A glutamate flanked by two arginines stood out on the target helix at this site, beside a patch of leucines, isoleucines and alanines. The target was a winged helix-turn-helix domain-containing protein from Pseudomonadota, possibly a single domain of it.

Target sequence: VWADGVQLILKRRELALIESLIRRAGRVIQRASLIDEVYGFDDEISSNTLDSHISRLRAKLAEANAGVAIHPVRGVGYILDHD

Starting design, an 84-residue minibinder: MGEEEEISRRAIRVLRRMVRLILELLDEGSPGATRLLIRLVRSLFRLARLFIKFQASGDPKYREELRRAMKEFRELQKEVEEEI

The two are predicted to dock like this:
Amino acid sequence: VWADGVQLILKRRELALIESLIRRAGRVIQRASLIDEVYGFDDEISSNTLDSHISRLRAKLAEANAGVAIHPVRGVGYILDHD
Amino acid sequence: MGEEEEISRRAIRVLRRMVRLILELLDEGSPGATRLLIRLVRSLFRLARLFIKFQASGDPKYREELRRAMKEFRELQKEVEEEI
């Protein structure tokens, strides 16, 4: 029970990512757009950093049985859609 | 404006308020804040699912579920505001 609650806590960047993805649900969002929106102009962010945060967020959505999933679109970006 | 457009706009406003409250609770750090964080995140995921399904289909079922979810959030919001 308490273990479920701990795993559901979203980190600051994960929260920003899910908010951005929900706002544009069903549409493919380019990687550059997510980086600009979530990490800002001042952050030194590699594409590996985005992928790591997306990976952790995907795991949390699956563990929570959220009914939504983030799918990578190879060479383009990500899309949030229902299961 | 149509009713479907209004509900979608309201859902986005609620989403943004949920995000703000989650951020405030992250700064709070009390045991009560942690329990409320879990409830807010679950509410956020539920809203996301309903919003996506409503956008995909327009089915009145999901519109009514969206309204219910937003109403339930208002009650949760009151609890959160007492904690922070």

All structures and outcomes here were computed, and none was confirmed by experiment.

The binder's first helix lay against the target helix bearing that glutamate, Glu19, with Arg12 and Arg23. Its second helix reached from the target's Leu8, Ile9 and Leu10, past the Ala66 loop, to the strand ending around His82. Each variant was built on the template, meaning the best design up to that point, and compared with it. Substitutions always refer to the binder.

R16L replaced a first-helix arginine that formed a salt bridge with the target's Glu19 while lying near the like charge of Arg23. Grafting it onto the template greatly loosened the predicted grip on the target. The variant could not be placed reliably, so its contacts were unknown. Losing the salt bridge, with nothing to compensate, probably cost more than easing the repulsion gained.

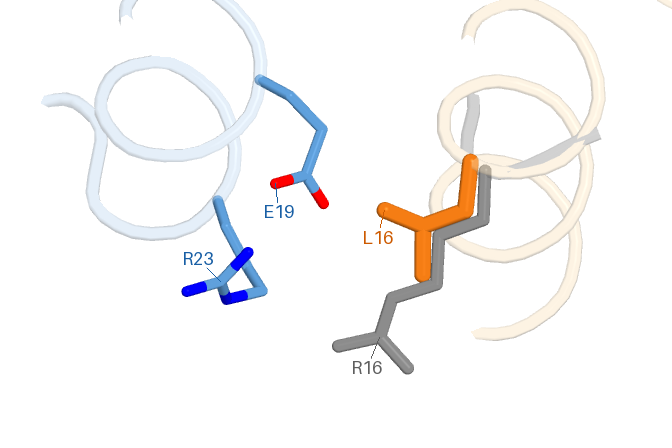
R16L overlaid on the earlier pose, with the old side chain in gray, the new one in orange and the target's Glu19 and Arg23 in blue. The close-ups each come from a single predicted structure, whose polar contacts are dashed; the description keeps to bonds found in a majority of the models.

R49N altered a second-helix arginine that hydrogen-bonded to the backbone of the target's Ala66 and rested against Gly67 and Val68. For this substitution, modelled binding was much lower. No dependable pose emerged. The shorter asparagine may have been unable to supply contacts that this template relied on.

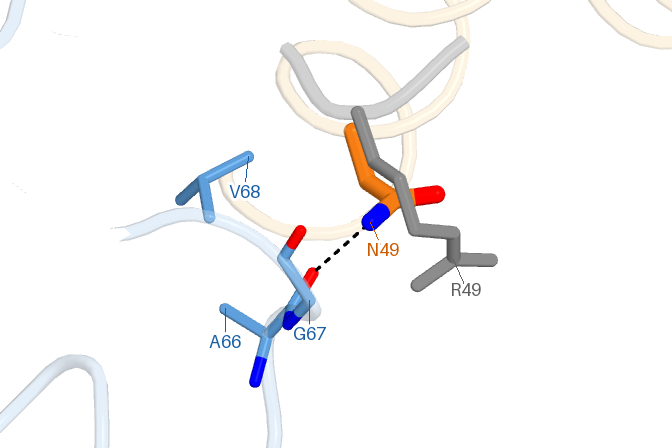
R49N beside the target's Ala66, Gly67 and Val68.

L26F enlarged a first-helix leucine that only grazed the target's Ile9 and Leu10. Predicted affinity declined from that of the template. The binder's placement became uncertain, leaving no contacts to explain the result, though a rigid ring may have been hard to fit beside this loop.

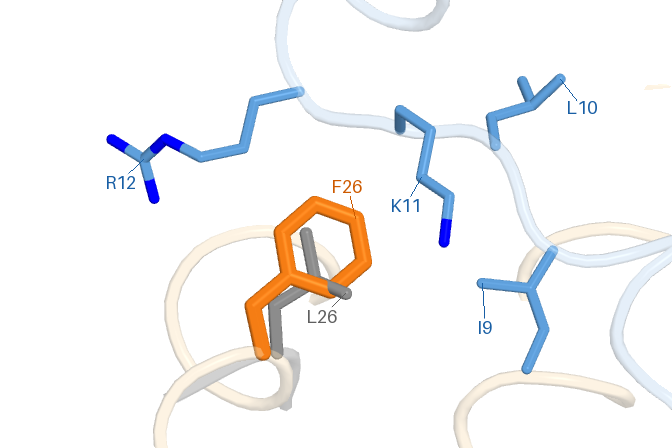
L26F near the target's Ile9, Leu10, Lys11 and Arg12.

L15Y/V41F/F45M changed three hydrophobic residues together. The binder's Leu15 had touched the target's Glu19 and Ile22, Val41 had met Leu8 and Leu10, and Phe45 had nestled among Leu10, Leu61, Ala64 and Ala66. The combination was computed to be strongly affinity-reducing, and it gave no trustworthy pose. Enlarging two side chains while removing the ring of another could have spoiled the fit, but no single substitution could be blamed.

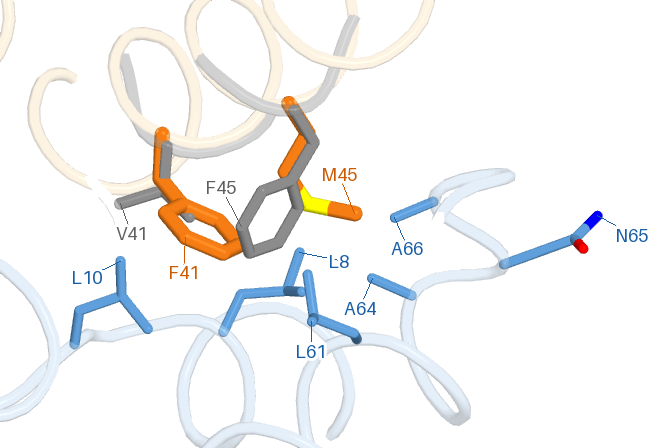
V41F and F45M overlaid on the earlier pose, with the target's Leu8, Leu10, Leu61, Ala64 and Ala66.

R49T put a small, branched, polar residue in place of the arginine that bonded to the target's Ala66 backbone. The variant's predicted binding fell far short of the template's. As with asparagine, no reliable complex was obtained, suggesting that a short polar side chain was a poor replacement in this background. The starting design remained the template.

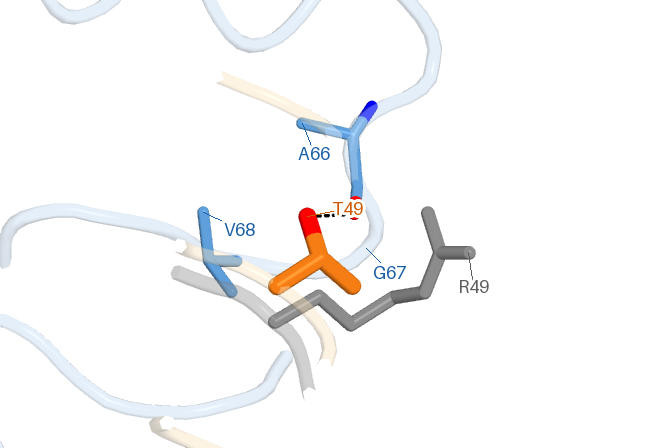
R49T with the target's Ala66, Gly67 and Val68.

L23Q exchanged a first-helix leucine that lay against the target's Arg12 and Leu15. Introducing it tightened the modelled grip considerably, and the variant became the template. Gln23 stayed against Leu15 but no longer touched Arg12, while the binder's Leu37 picked up the target's Ile9. A polar amide may have suited this charged edge better than leucine, or let the binder settle differently, although the modest contact changes did not fully explain so large a gain.

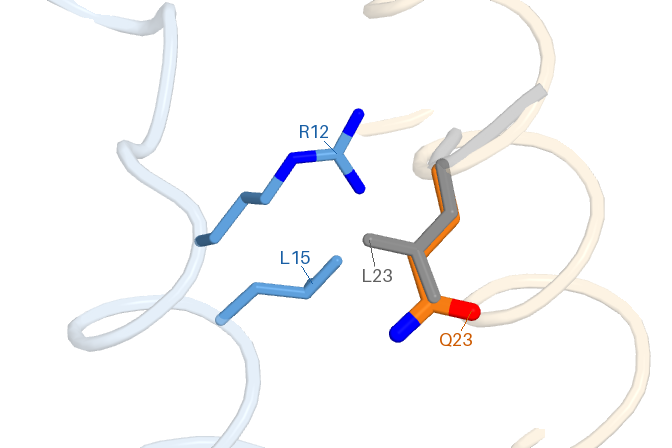
L23Q next to the target's Arg12 and Leu15.

V41Q placed an amide on the second helix, where valine had touched the target's Leu8 and Leu10. For this variant, predicted binding was higher, and the substitution was carried forward with L23Q. Gln41 hydrogen-bonded to the backbone of Leu8 and Leu10 and lay against Ile9 and Leu10. Elsewhere, the binder's Phe45 reached the target's Ile18, and its Leu15 lost touch with Glu19. The hydrogen bonds were the likely benefit: even a stretch of hydrophobic residues can expose polar backbone groups, and glutamine can both donate and accept a bond.

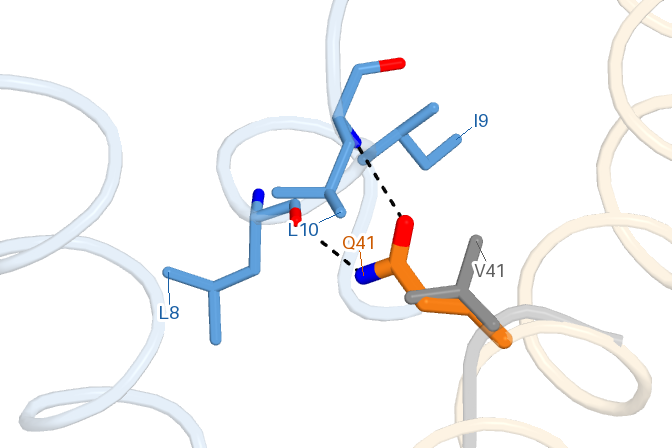
V41Q alongside the target's Leu8, Ile9 and Leu10.

M1P changed the binder's first residue, which had no lasting contact with the target. Computed affinity showed no real departure from the template, and the substitution was not kept. Proline likewise stayed out of the interface, which probably explained the result. The binder's Phe51 gained the target's Ile22, while Gln41 lost its packing against Leu10 and Phe45 against Ala64, showing that modelled contacts could shift without consequence.

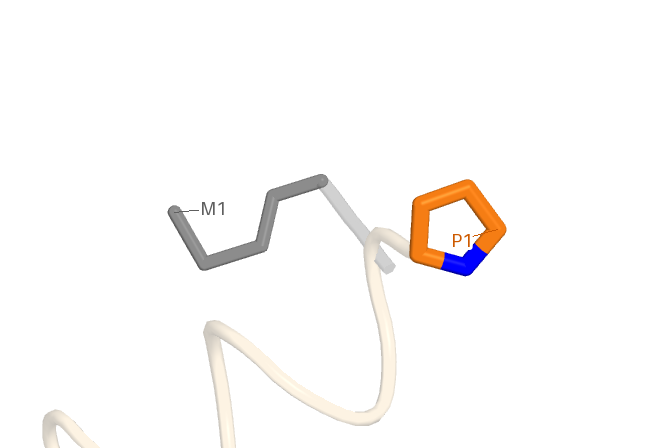
M1P with the earlier binder overlaid on the new pose and no target residue near enough to draw.

R49V removed the arginine's hydrogen bond to the target's Ala66 and shortened a side chain that had lain along Gly67 and Val68. It was predicted to be roughly affinity-neutral, so the template kept Arg49. Valine touched only Gly67. The binder's Leu15 regained Glu19, while Phe45 lost the target's Ile18 and Ala64, and Ile52 lost Val68. The hydrogen bond was evidently dispensable here. Either a nonpolar residue suited the spot better than asparagine or threonine, or Gln23 and Gln41 had made the interface more tolerant; the differing templates left this unresolved.

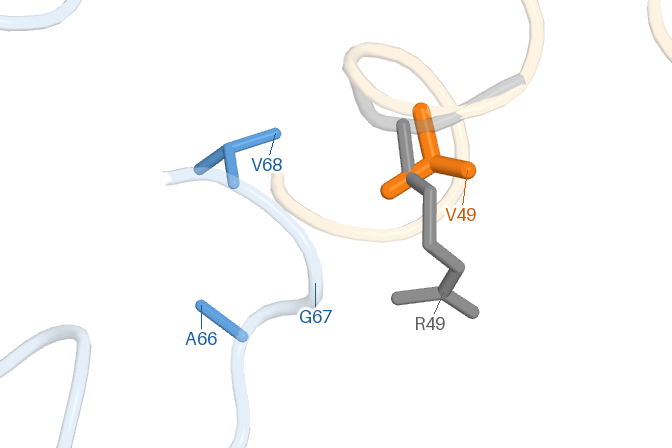
R49V by the target's Ala66, Gly67 and Val68.

R16V/A48L/A56R involved both helices. In this template, the binder's Arg16 sat near the target's Arg23 without a steady salt bridge, Ala48 touched Ile22, and Ala56 made no regular contact. The variant outperformed the template in modelled binding and replaced it.

Val16 rested against the target's Glu19 and Arg23, Leu48 spanned Ile22, Val68 and Leu80, and Arg56 formed a salt bridge with Asp81 while leaning on His82. The binder's Arg20 now paired with Glu19, albeit close to Arg23, and its Leu26 met Lys11. The binder's Val19, Phe45 and Ile52 lost Glu19, Ile18 and Ala25, respectively. Fuller hydrophobic packing and new charge pairs were plausible contributors, but no substitution was tested alone. Arg20's pairing with Glu19 might also explain why Arg16 could be spared here, unlike in R16L.

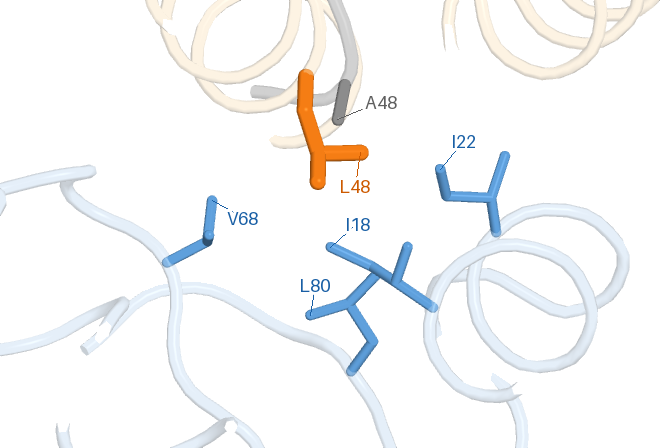
A48L among the target's Ile18, Ile22, Val68 and Leu80.

R20K swapped the positive residue that now paired with the target's Glu19 and lay near Arg23. Adding it to the template left the expected grip essentially unchanged, and it was not adopted. Lysine kept the salt bridge without the close approach to Arg23, while the binder's Ile52 lost Leu80. Either positive side chain seemed able to serve Glu19.

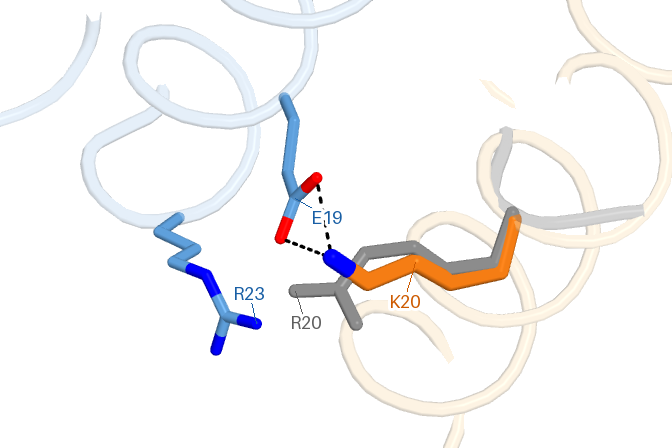
R20K facing the target's Glu19 and Arg23.

T34R lengthened a second-helix residue that only brushed the target's Ile9. For this substitution, computed binding held steady, and the template stayed as it was. Arginine made similarly faint contact with Ile9, apparently finding no partner for its charge.

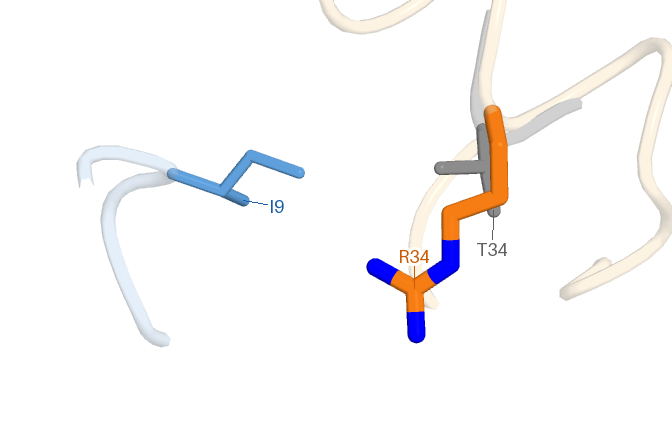
T34R near the target's Ile9.

L26D introduced a negative charge where leucine now lay against the target's Lys11. Predicted affinity was about level with the template's, so Leu26 stayed. Asp26 formed a salt bridge with Lys11, and the binder's Gln23 came against Arg12. A salt bridge at an interface edge often barely repays the cost of displacing water, and this one may simply have offset the lost leucine packing. The position had accepted a small acid, whereas bulky phenylalanine had fared worse in the starting design.

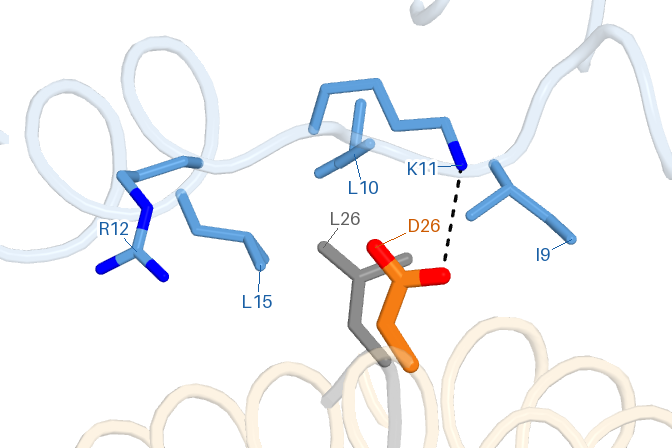
L26D with the target's Ile9, Leu10, Lys11, Arg12 and Leu15.

I52F put an aromatic ring where isoleucine touched the target's Val68, Leu80, Asp81 and His82. It was modelled as approximately affinity-neutral and was not retained. Phenylalanine kept those neighbours and added Ala25, while the binder's Val19 reached Ile18 and Arg49 settled against Ala66. However, the binder's Arg56 lost its salt bridge with Asp81, which may have cancelled the extra packing.

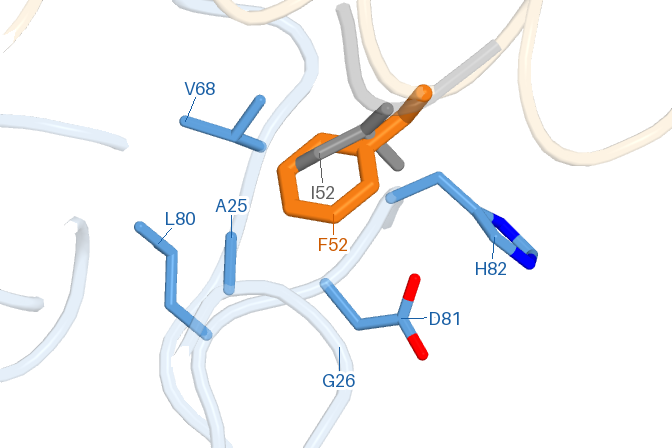
I52F amid the target's Ala25, Val68, Leu80, Asp81 and His82.

V16Y/Q41I/R49I replaced the valine lying against the target's Glu19 and Arg23, the glutamine bonded to the Leu8 and Leu10 backbone, and the arginine bonded to the Ala66 backbone. The variant's predicted binding underperformed the template's by a wide margin, and it was discarded. No credible pose was found. Isoleucine side chains cannot form hydrogen bonds, so both backbone attachments were presumably lost, and tyrosine may have crowded the target helix. The earlier tolerance of valine at position 49 cast more suspicion on the other substitutions or on the combination, without settling the cause.

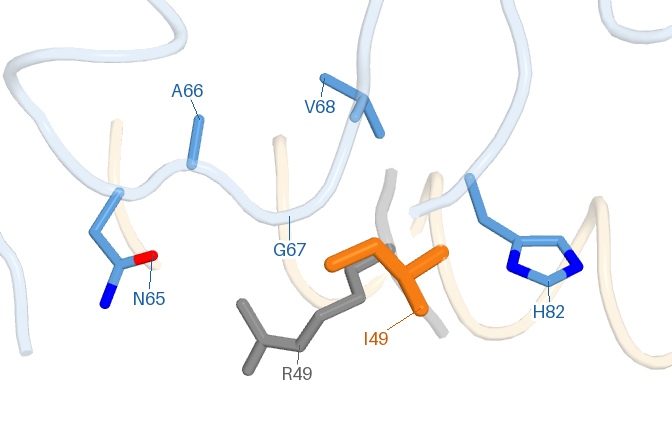
R49I beside the target's Asn65, Ala66, Gly67, Val68 and His82.

T34I made the threonine that skimmed the target's Ile9 fully nonpolar. Grafting it onto the template made little difference to the predicted grip, and it was not kept. Isoleucine only grazed the target's Val6 and Ile9. Together with T34R, this suggested that the position was too peripheral to contribute much.

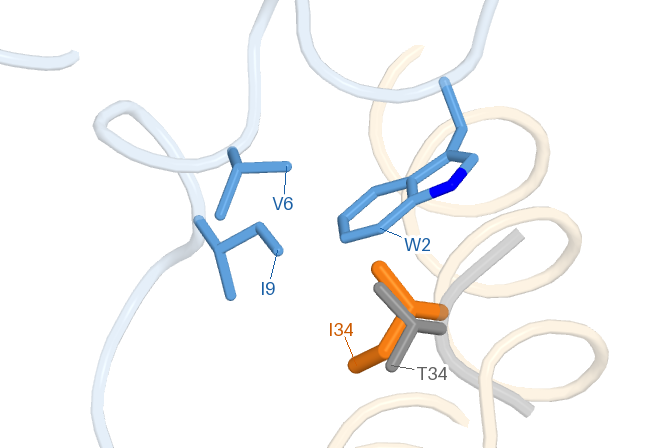
T34I near the target's Trp2, Val6 and Ile9.

The best design overall carried R16V/L23Q/V41Q/A48L/A56R. Its predicted binding was far better than that of the starting design, and its interface was modelled with confidence.

Final sequence: MGEEEEISRRAIRVLVRMVRLIQELLDEGSPGATRLLIRLQRSLFRLLRLFIKFQRSGDPKYREELRRAMKEFRELQKEVEEEI

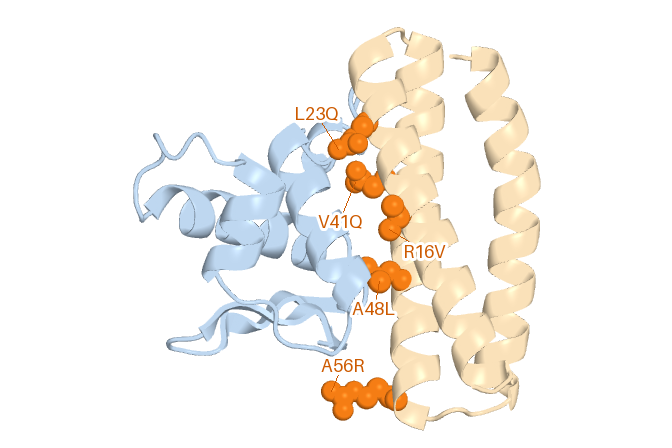
The whole final complex, with the target in pale blue, the binder in pale orange and the side chains that differ from the start as orange spheres.

The predictions favored a binder with a hydrophobic centre and well-placed polar groups around it. In that centre, the binder's Phe45 sat among the target's Leu10, Leu61, Ala64 and Ala66, while Leu48 and Ile52 together covered Ile22, Val68 and Leu80. On the first helix, the binder's Leu15 met the target's Ile22, and its Val19 and Ile22 met the target's Leu15. The clearest individual preferences were for glutamine at binder position 23, at the charged edge, and at position 41, where it bonded to the target's backbone.

The favored design also matched the target's charges, with arginine at binder position 20 for Glu19 (lysine served about equally), Asp27 for Arg12 and Arg56 for Asp81. Support for Val16, Leu48 and Arg56 came only as a set, and Asp27 was never varied. Binder position 49 accepted arginine or, in an improved template, valine, while the substitutions at positions 1, 34 and 52 offered nothing. The predictions argued against short polar residues at 49, phenylalanine at 26 and leaving the target's Glu19 without a positive partner, at least in the starting design. They also disfavored combinations that added aromatic bulk while removing either Phe45 or the side chains that bonded to the target's backbone.